# Engineering an antibody against the antitoxin PasI

A cysteine sits just ahead of the two glycines that end the target chain, on a loop at the edge of the binding site. The target is PasI (RatB), the antitoxin component of a RatAB toxin-antitoxin module from Sporomusaceae, and the binder is an antibody Fv. All structures and binding effects described here come from computation, and none has been measured.

Target sequence: MKQITIEIQCRLPADKKTLSLQASPGATVAEVLAEAGLTGISEAIVVYNGQAVCPDDKLTADGVIIILPLLCGG

Starting antibody: VH: QVKLQQSGAEFVKAGASVKLSCKTSGYDFLYELTHWVKQSPGQGLEWIGEIFPKYDNTNYNQKFKGKATLTVDKSSSTAYMHLNSLTSEDSAVYYCTSSDVIEYSWGQGTTVTVSS VL: DIELTQSPLSLPVSLGDQASISCTSSQSLRLNKGNSLLHWYLQKPGQSPKLLIYTASMRASGVPDRFSGSGSGTDFTLKISRVEAADLGIYFCSQNLKRPWTFGGGTKLEIK

Predicted starting complex, target first:
């Protein structure tokens, strides 16, 4: 089965970085983030190709994961 | 600074087409969705659709399939919306927006006025 | 489609009053235990909408603390503790949990 390319942009202030990895189709968000060393991000929203996702959601196509901080304004 | 600068007002006859532009700056255009939103007279807001510039992926509100076509020019960081077969019901203010799900920035809007 | 219903449609106030605006969703907007993808915008006369509150309760950058959002799931409230002239305009709720993204019908905050 062909692997998919996932680009990851972590936009958390303390850990801004961009990386790319290969995953099997059907890998979960949690599995891909763990492979990227991005575990324990409980104060963030994870977005896959423009849609907010949960850790158990599966990735089925090439795309971009963006990790956004949940910040209070002001 | 995030900025979305939209093209000027359009005054067109029914049956014509129009192409609206949204020039962006101050953010990573390729990796954020650009949305288009219609504001009808009396202030109703309707999401028309979105485009993800990196992959040219689009999603449309079913109500606007066949009416609206979204494209981008990656080299100029500009999004476009083409509206065809205009009727008086298409008279509205149209906004482009950028979104990372949490933060939204809106253009100033483009008024389209369709005469019979 | 997820339908958002705002009430009231018009909210006349005196400056300094507390104001409260309701948004009810036809389906749950919960992404997870702590996050509902319901957002609030203010559109001042002649301007484009501007984000006030995201994920039900988080204030956007630069938004004063007299604005607060609450609720989860299907029922959400925006409160303004002391209305100022700059707060007048039309308030919209919106959701981006499920496509198509949708908006409430708006609540006009105006001087009585």
């Amino acid at each position: 089965m062909k692997q998919i390319t996932i680009e990851i942009q972590c936009r958390l202030p303390a850990d801004k970085k961009t990386l790319s990895l290969q995953a099997s189709p059907g890998a979960t968000v949690a599995e891909v983030l763990a492979e990227a060393g991005l575990t324990g991000i409980s104060e963030a929203i994870v977005v896959y190709n423009g849609q907010a996702v949960c850790p158990d959601d599966k990735l089925t196509a090439d795309g971009v994961i963006i990790i956004l901080p949940l910040l209070c304004g002001g | 600074q995030v900025k979305l600068q939209q093209s000027g007002a359009e005054f067109v006859k029914a049956g014509a087409s129009v192409k609206l532009s949204c020039k962006t700056s101050g953010y990573d255009f390729l990796y954020e969705l650009t949305h288009w939103v219609k504001q009808s007279p009396g202030q109703g807001l309707e999401w028309i659709g979105e485009i993800f510039p990196k992959y040219d992926n689009t999603n449309y509100n079913q109500k606007f399939k066949g009416k609206a076509t979204l494209t981008v020019d990656k080299s100029s960081s500009t999004a476009y919306m083409h509206l065809n077969s205009l009727t008086s019901e298409d008279s509205a203010v149209y906004y482009c927006t950028s979104s990372d799900v949490i933060e939204y920035s809106w253009g100033q809007g483009t008024t389209v006025t369709v005469s019979s | 489609d997820i339908e958002l219903t705002q009430s009231p449609l018009s909210l006349p106030v005196s400056l300094g009053d507390q104001a409260s605006i309701s948004c009810t969703s036809s389906q749950s907007l919960r992404l997870n235990k702590g996050n509902s993808l319901l957002h609030w915008y203010l559109q001042k006369p002649g301007q484009s909408p501007k984000l006030l509150i995201y994920t039900a309760s988080m204030r956007a950058s630069g938004v004063p603390d007299r604005f607060s959002g609450s609720g989860s799931g299907t029922d959400f409230t925006l409160k303004i503790s002391r209305v100022e002239a700059a707060d007048l305009g039309i308030y919209f709720c919106s959701q981006n949990l499920k496509r198509p993204w949708t908006f409430g019908g708006g609540t006009k905050l105006e001087i009585k």

Residues are numbered sequentially along each chain, not by an antibody convention. Each round alters the working design, the best one found so far.

## Round 1

Changing light-chain Leu31 to Ile, in CDR-L1, increases predicted affinity. Both side chains rest against target Ala52, Val53 and Cys54, so the new contacts lie elsewhere. Light-chain Asn35 now hydrogen-bonds to the backbone of target Glu43 and meets target Ile45, while heavy-chain Ile102 reaches target Leu70. Isoleucine branches closer to the backbone and may seat the loop better. The change is kept.

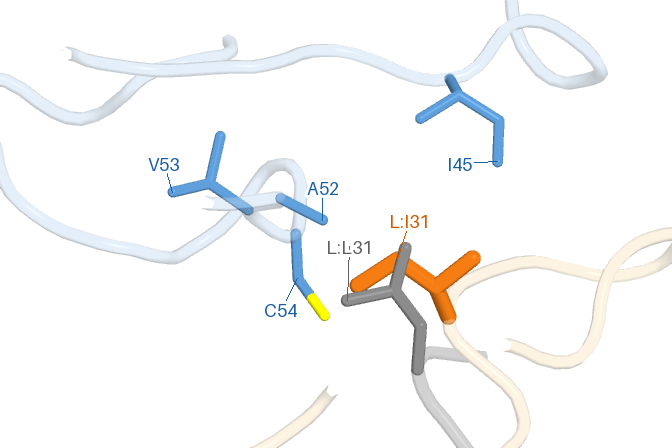
Light-chain Leu31 to Ile, with the old side chain gray, the new one orange, and target Ile45, Ala52, Val53 and Cys54 blue. Only one of the repeated predictions is pictured each time, with dashes for its possible hydrogen bonds; the text counts only contacts that most of the models share.

## Round 2

With light-chain Leu97 to Gln, in CDR-L3, computed binding goes down. Either residue hydrogen-bonds to target Gln51 through its own backbone, so the local contact does not explain the result. Farther away, heavy-chain Ile102 loses target Leu70, which suggests an indirect effect. The leucine stays.

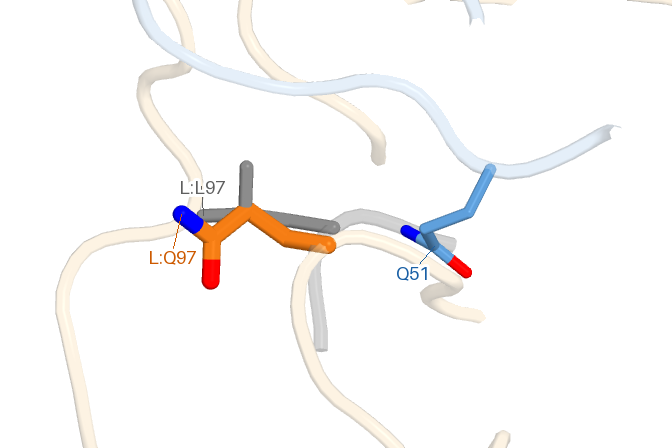
Light-chain Leu97 to Gln beside target Gln51.

## Round 3

Heavy-chain Asp100 to Asn, in CDR-H3, is predicted to boost binding. The aspartate formed a salt bridge with target Arg11 in the starting antibody, but by now it only grazes target Arg11, Val47 and Leu68. Asparagine keeps the light contact with the latter two. A poorly paired charge is costly near hydrophobic side chains, which may favor the neutral amide. Asparagine joins the working design.

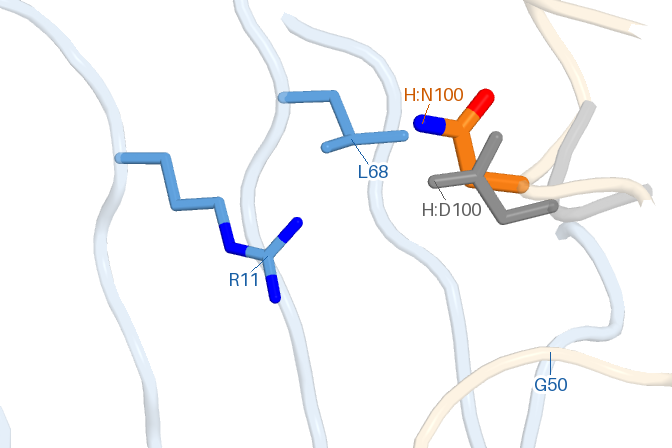
Heavy-chain Asp100 to Asn with target Arg11, Gly50 and Leu68.

## Round 4

Heavy-chain Tyr31 to Asn, heavy-chain Tyr55 to Lys and light-chain Arg99 to Ser together make predicted binding much weaker. Beforehand, heavy-chain Tyr31 hydrogen-bonds to target Glu7 and lies against target Glu7 and Val64. Heavy-chain Tyr55 covers target Asp62 and Gly63, and the arginine leans on target Gln51. The variant cannot be placed reliably on the target, so its contacts are unknown. Loss of aromatic surface is a plausible cause, but no single change can be blamed, and all are discarded.

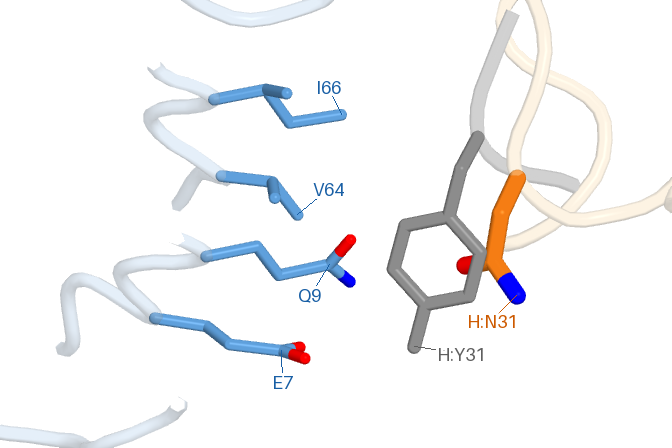
Heavy-chain Tyr31 to Asn, overlaid on the earlier design's pose, with target Glu7, Gln9, Val64 and Ile66.

## Round 5

A variant combining heavy-chain Phe52 to Tyr, heavy-chain Glu103 to Asp and light-chain Asn32 to Thr comes out far behind in the prediction. The phenylalanine in CDR-H2 fits against target Asn49, Gly50 and Val64, whereas tyrosine only brushes target Asn49 and Val64. The asparagine in CDR-L1 hydrogen-bonds to the target backbone at Ser42 and Ala44, while threonine finds no lasting partner. Neither acid at heavy-chain position 103 has a steady contact. Poorer ring packing and lost hydrogen bonds may both contribute, and the set is dropped.

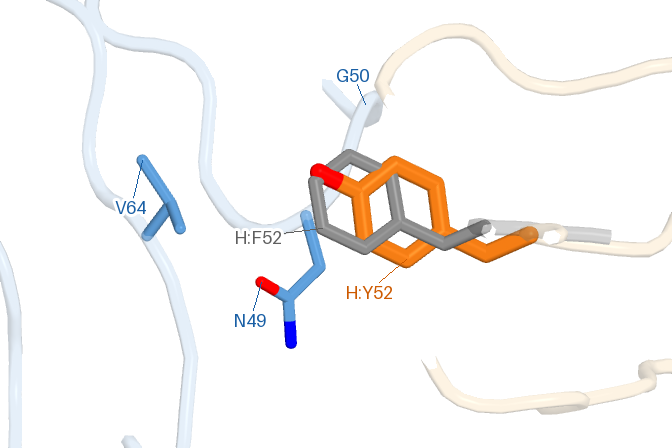
Heavy-chain Phe52 to Tyr with target Asn49, Gly50 and Val64.

## Round 6

The light-chain changes Asn32 to Trp, Met58 to Leu and Asn96 to Ser decrease predicted affinity. Tryptophan trades the hydrogen bonds to the target backbone for packing against target Cys54 and Pro55. Light-chain Ile31 meanwhile loses target Val53 and Cys54, perhaps crowded by its larger neighbor. Leucine only skims target Leu71 and Cys72, where methionine sat against the cysteine, and the backbone hydrogen bond from light-chain position 96 to target Gln51 disappears. Gains elsewhere, including a salt bridge from heavy-chain Glu32 to target Arg11, apparently fail to compensate. None of the changes is kept.

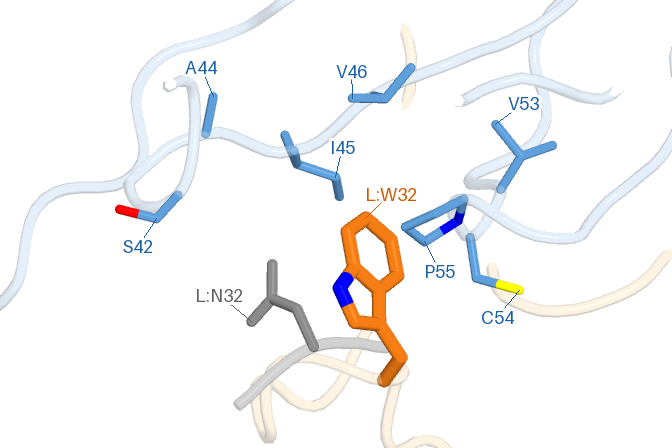
Light-chain Asn32 to Trp with target Ser42, Ala44, Val53, Cys54, Pro55 and their neighbors.

## Round 7

Heavy-chain Phe52 to Asp, heavy-chain Ile102 to Asn and light-chain Leu97 to Ala are predicted to diminish binding greatly. The antibody adopts a different pose, in which the aspartate pairs with target Arg11 in place of the ring's contacts with target Asn49, Gly50 and Val64. Heavy-chain position 102 loses target Leu68, and light-chain position 97 loses its backbone hydrogen bond to target Gln51. The salt bridge seems a poor exchange for so much hydrophobic surface. The working design stands.

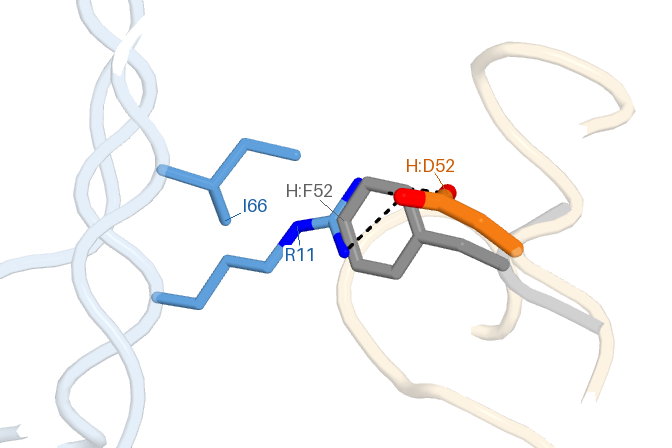
Heavy-chain Phe52 to Asp, with the old binder overlaid on the new pose, near target Arg11 and Ile66.

## Round 8

With heavy-chain Tyr55 to Phe, light-chain Tyr54 to His and light-chain Trp101 to Leu, computed binding goes up. Without its hydroxyl, the CDR-H2 ring shifts from target Asp62 and Gly63 to target Asn49, Gly63 and Val64. The framework histidine gives up tyrosine's hydrogen bond to the backbone of target Leu71, and light-chain position 101 has no steady target contact before or after.

Elsewhere, heavy-chain Val101 gains target Gln51 and light-chain Met58 gains target Leu70. Heavy-chain Phe52 leaves target Val64, and light-chain Asn96 and Leu97 lose their backbone hydrogen bonds to target Gln51. Better packing may outweigh the lost polar contacts, although the credit cannot be divided among the changes. All three are carried forward.

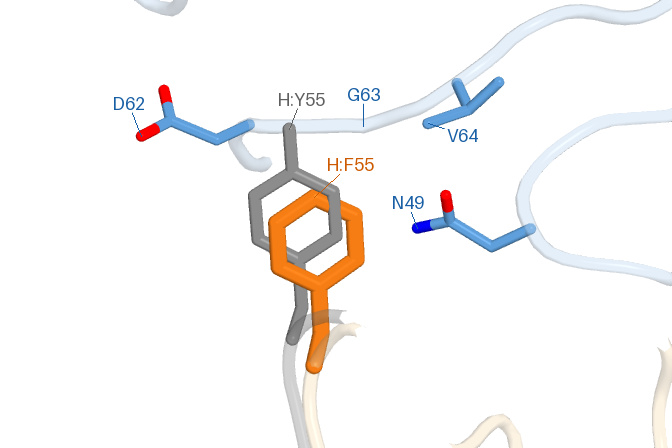
Heavy-chain Tyr55 to Phe with target Asn49, Asp62, Gly63 and Val64.

## Round 9

Heavy-chain Glu103 to Asp, now tried alone, leaves predicted affinity about the same. Neither CDR-H3 side chain engages the target steadily, although light-chain Met58 picks up target Leu71. This suggests that the other changes drove the loss in round 5, with the caveat that the working design has since altered. Glutamate stays.

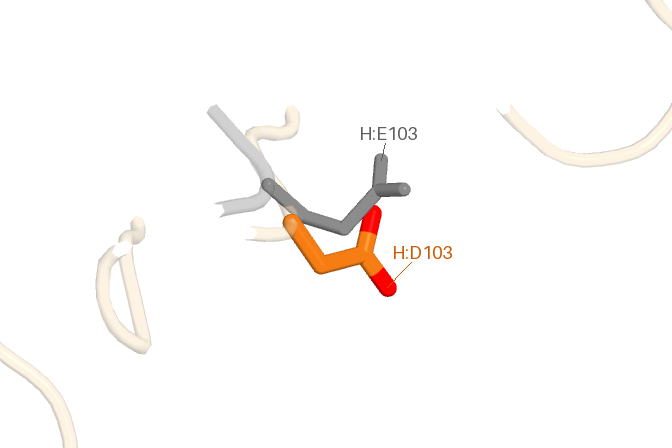
Heavy-chain Glu103 to Asp, with no target residue near enough to draw.

## Round 10

After heavy-chain Leu33 to Phe, light-chain Ile31 to Leu and light-chain Thr55 to Ile, predicted affinity decreases sharply. In CDR-H1, leucine touches target Gly50, and phenylalanine extends to target Asn49 as well. Heavy-chain Phe52 loses both of those residues and heavy-chain Phe55 loses target Asn49, as though the rings compete for one surface. Heavy-chain Tyr31 does gain target Glu7 and Gln9.

The restored light-chain leucine keeps the same partners but undoes round 1, and the new isoleucine makes only glancing contact with target Ile45 and Leu70, where threonine had no steady partner. The individual effects cannot be separated, and the variant is set aside.

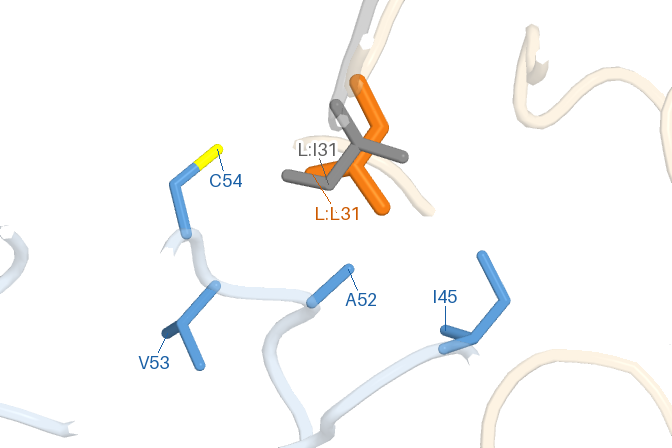
Light-chain Ile31 to Leu with target Ile45, Ala52, Val53 and Cys54.

## Round 11

Light-chain Gly34 to Val, in CDR-L1, comes out roughly level in the prediction. Glycine scarcely reaches target Glu43, while valine lies against it. A nonpolar group beside a charged side chain probably earns little, so added contact need not help. Glycine is retained.

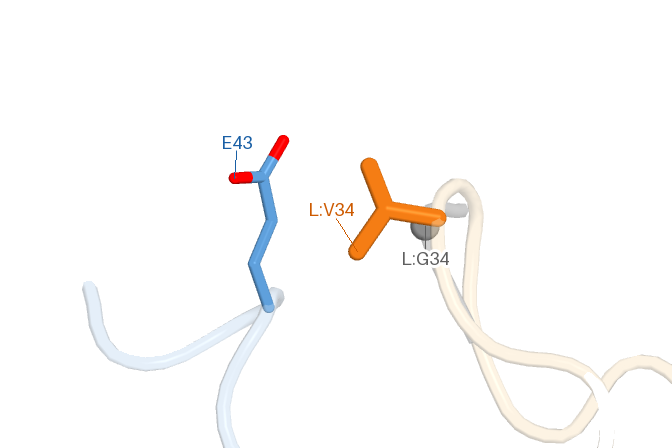
Light-chain Gly34 to Val beside target Glu43.

## Round 12

With heavy-chain Leu33 to Tyr, heavy-chain Ile102 to Thr and light-chain Gly34 to Leu, predicted binding is far weaker. In the working design, the leucine rests on target Gly50, the isoleucine meets target Ile45, and the glycine grazes target Glu43. No dependable pose emerges for the variant, so crowding at target Gly50 and reduced hydrophobic contact are only possible explanations. The changes are rejected.

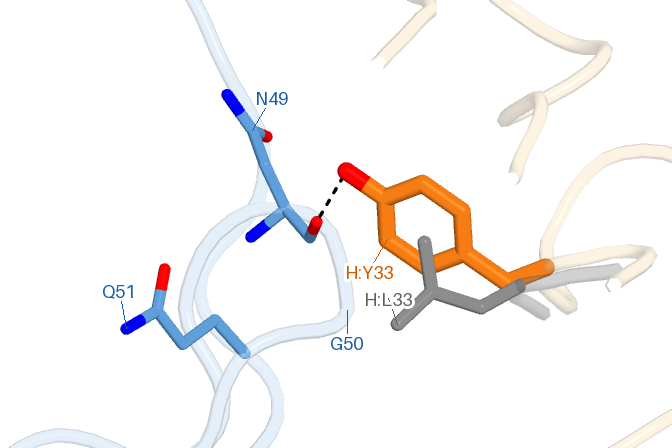
Heavy-chain Leu33 to Tyr with target Asn49, Gly50 and Gln51.

## Round 13

Heavy-chain Asn57 to Trp, in CDR-H2, is predicted to diminish binding. Tryptophan settles against target Asn49, which asparagine only brushes, but heavy-chain Phe55 loses that same residue. As in round 10, the added ring appears to displace an existing contact. Asparagine stays.

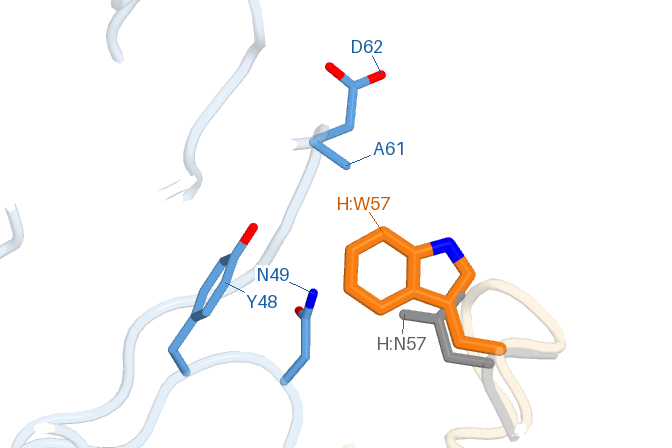
Heavy-chain Asn57 to Trp with target Tyr48, Asn49, Ala61 and Asp62.

## Round 14

Light-chain Ala60 to Lys, in CDR-L2, leaves computed binding essentially unchanged. Neither residue makes lasting contact with the target, so the added charge presumably has nothing to pair with. The working design keeps alanine.

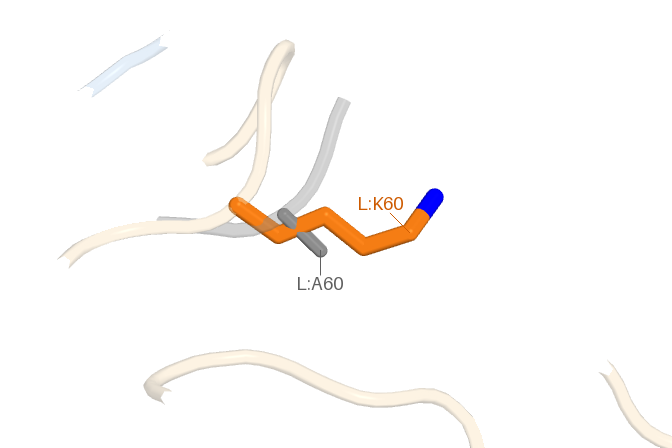
Light-chain Ala60 to Lys, with no target residue close enough to show.

## Round 15

Heavy-chain Lys54 to Pro, in CDR-H2, sends computed binding steeply down. Lysine lies against target Val64, whereas proline has no steady contact. Heavy-chain Phe55 gains target Asp62, but heavy-chain Val101 loses target Gln51 and light-chain Met58 loses target Leu70. Proline restricts the backbone and may reshape the loop enough to disturb distant contacts. Lysine is retained.

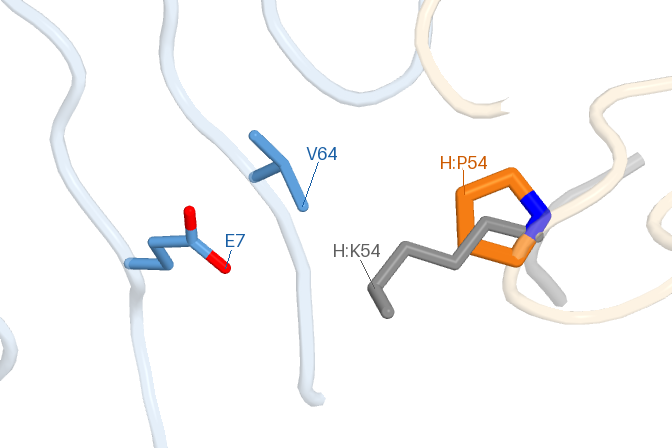
Heavy-chain Lys54 to Pro with target Glu7 and Val64.

## The final design

The best design is the one from round 8. It carries heavy-chain Tyr55 to Phe and Asp100 to Asn, with light-chain Leu31 to Ile, Tyr54 to His and Trp101 to Leu. Its predicted binding is far stronger than that of the starting antibody, and its interface is modelled with moderate confidence.

Final antibody: VH: QVKLQQSGAEFVKAGASVKLSCKTSGYDFLYELTHWVKQSPGQGLEWIGEIFPKFDNTNYNQKFKGKATLTVDKSSSTAYMHLNSLTSEDSAVYYCTSSNVIEYSWGQGTTVTVSS VL: DIELTQSPLSLPVSLGDQASISCTSSQSLRINKGNSLLHWYLQKPGQSPKLLIHTASMRASGVPDRFSGSGSGTDFTLKISRVEAADLGIYFCSQNLKRPLTFGGGTKLEIK

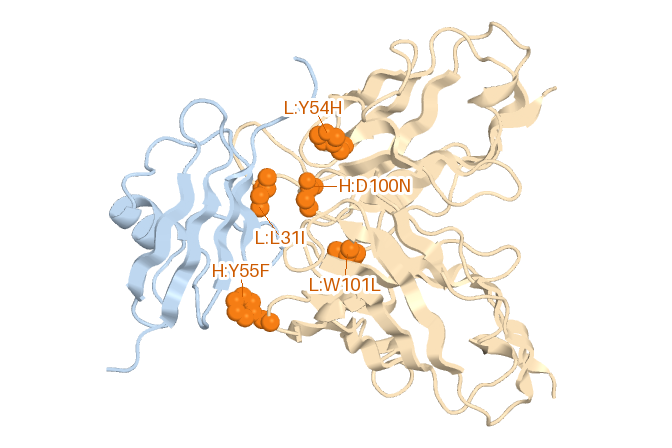
The final complex, with the target pale blue, the binder pale orange, and side chains that differ from the start as orange spheres.

## What PasI wants from a binder

The predictions favor closely fitted, largely nonpolar packing. Heavy-chain Phe52, Phe55 and the smaller Leu33 share the target's Asn49–Gly50 loop, while heavy-chain Tyr31, Lys54 and Phe55 gather around target Val64. Branched hydrophobic residues cover the neighboring surface: heavy-chain Val101 on target Val47, Gln51 and Ala52, heavy-chain Ile102 on target Ile45, and light-chain Ile31 on target Ala52 through Cys54. Light-chain Met58 reaches target Leu70 and Cys72, and light-chain Arg99 leans on target Gln51. The small amides of light-chain Asn32 and Asn35 suit the target backbone from Ser42 to Ala44, where these residues form hydrogen bonds.

Single changes give the clearest guidance. The predictions prefer isoleucine to leucine at light-chain position 31 and asparagine to aspartate at heavy-chain position 100, and they disfavor proline at heavy-chain 54, tryptophan at heavy-chain 57 and glutamine at light-chain 97. Combined changes argue, less directly, against putting a ring at heavy-chain 33, replacing light-chain Asn32, or making the aromatic and branched contact residues more polar.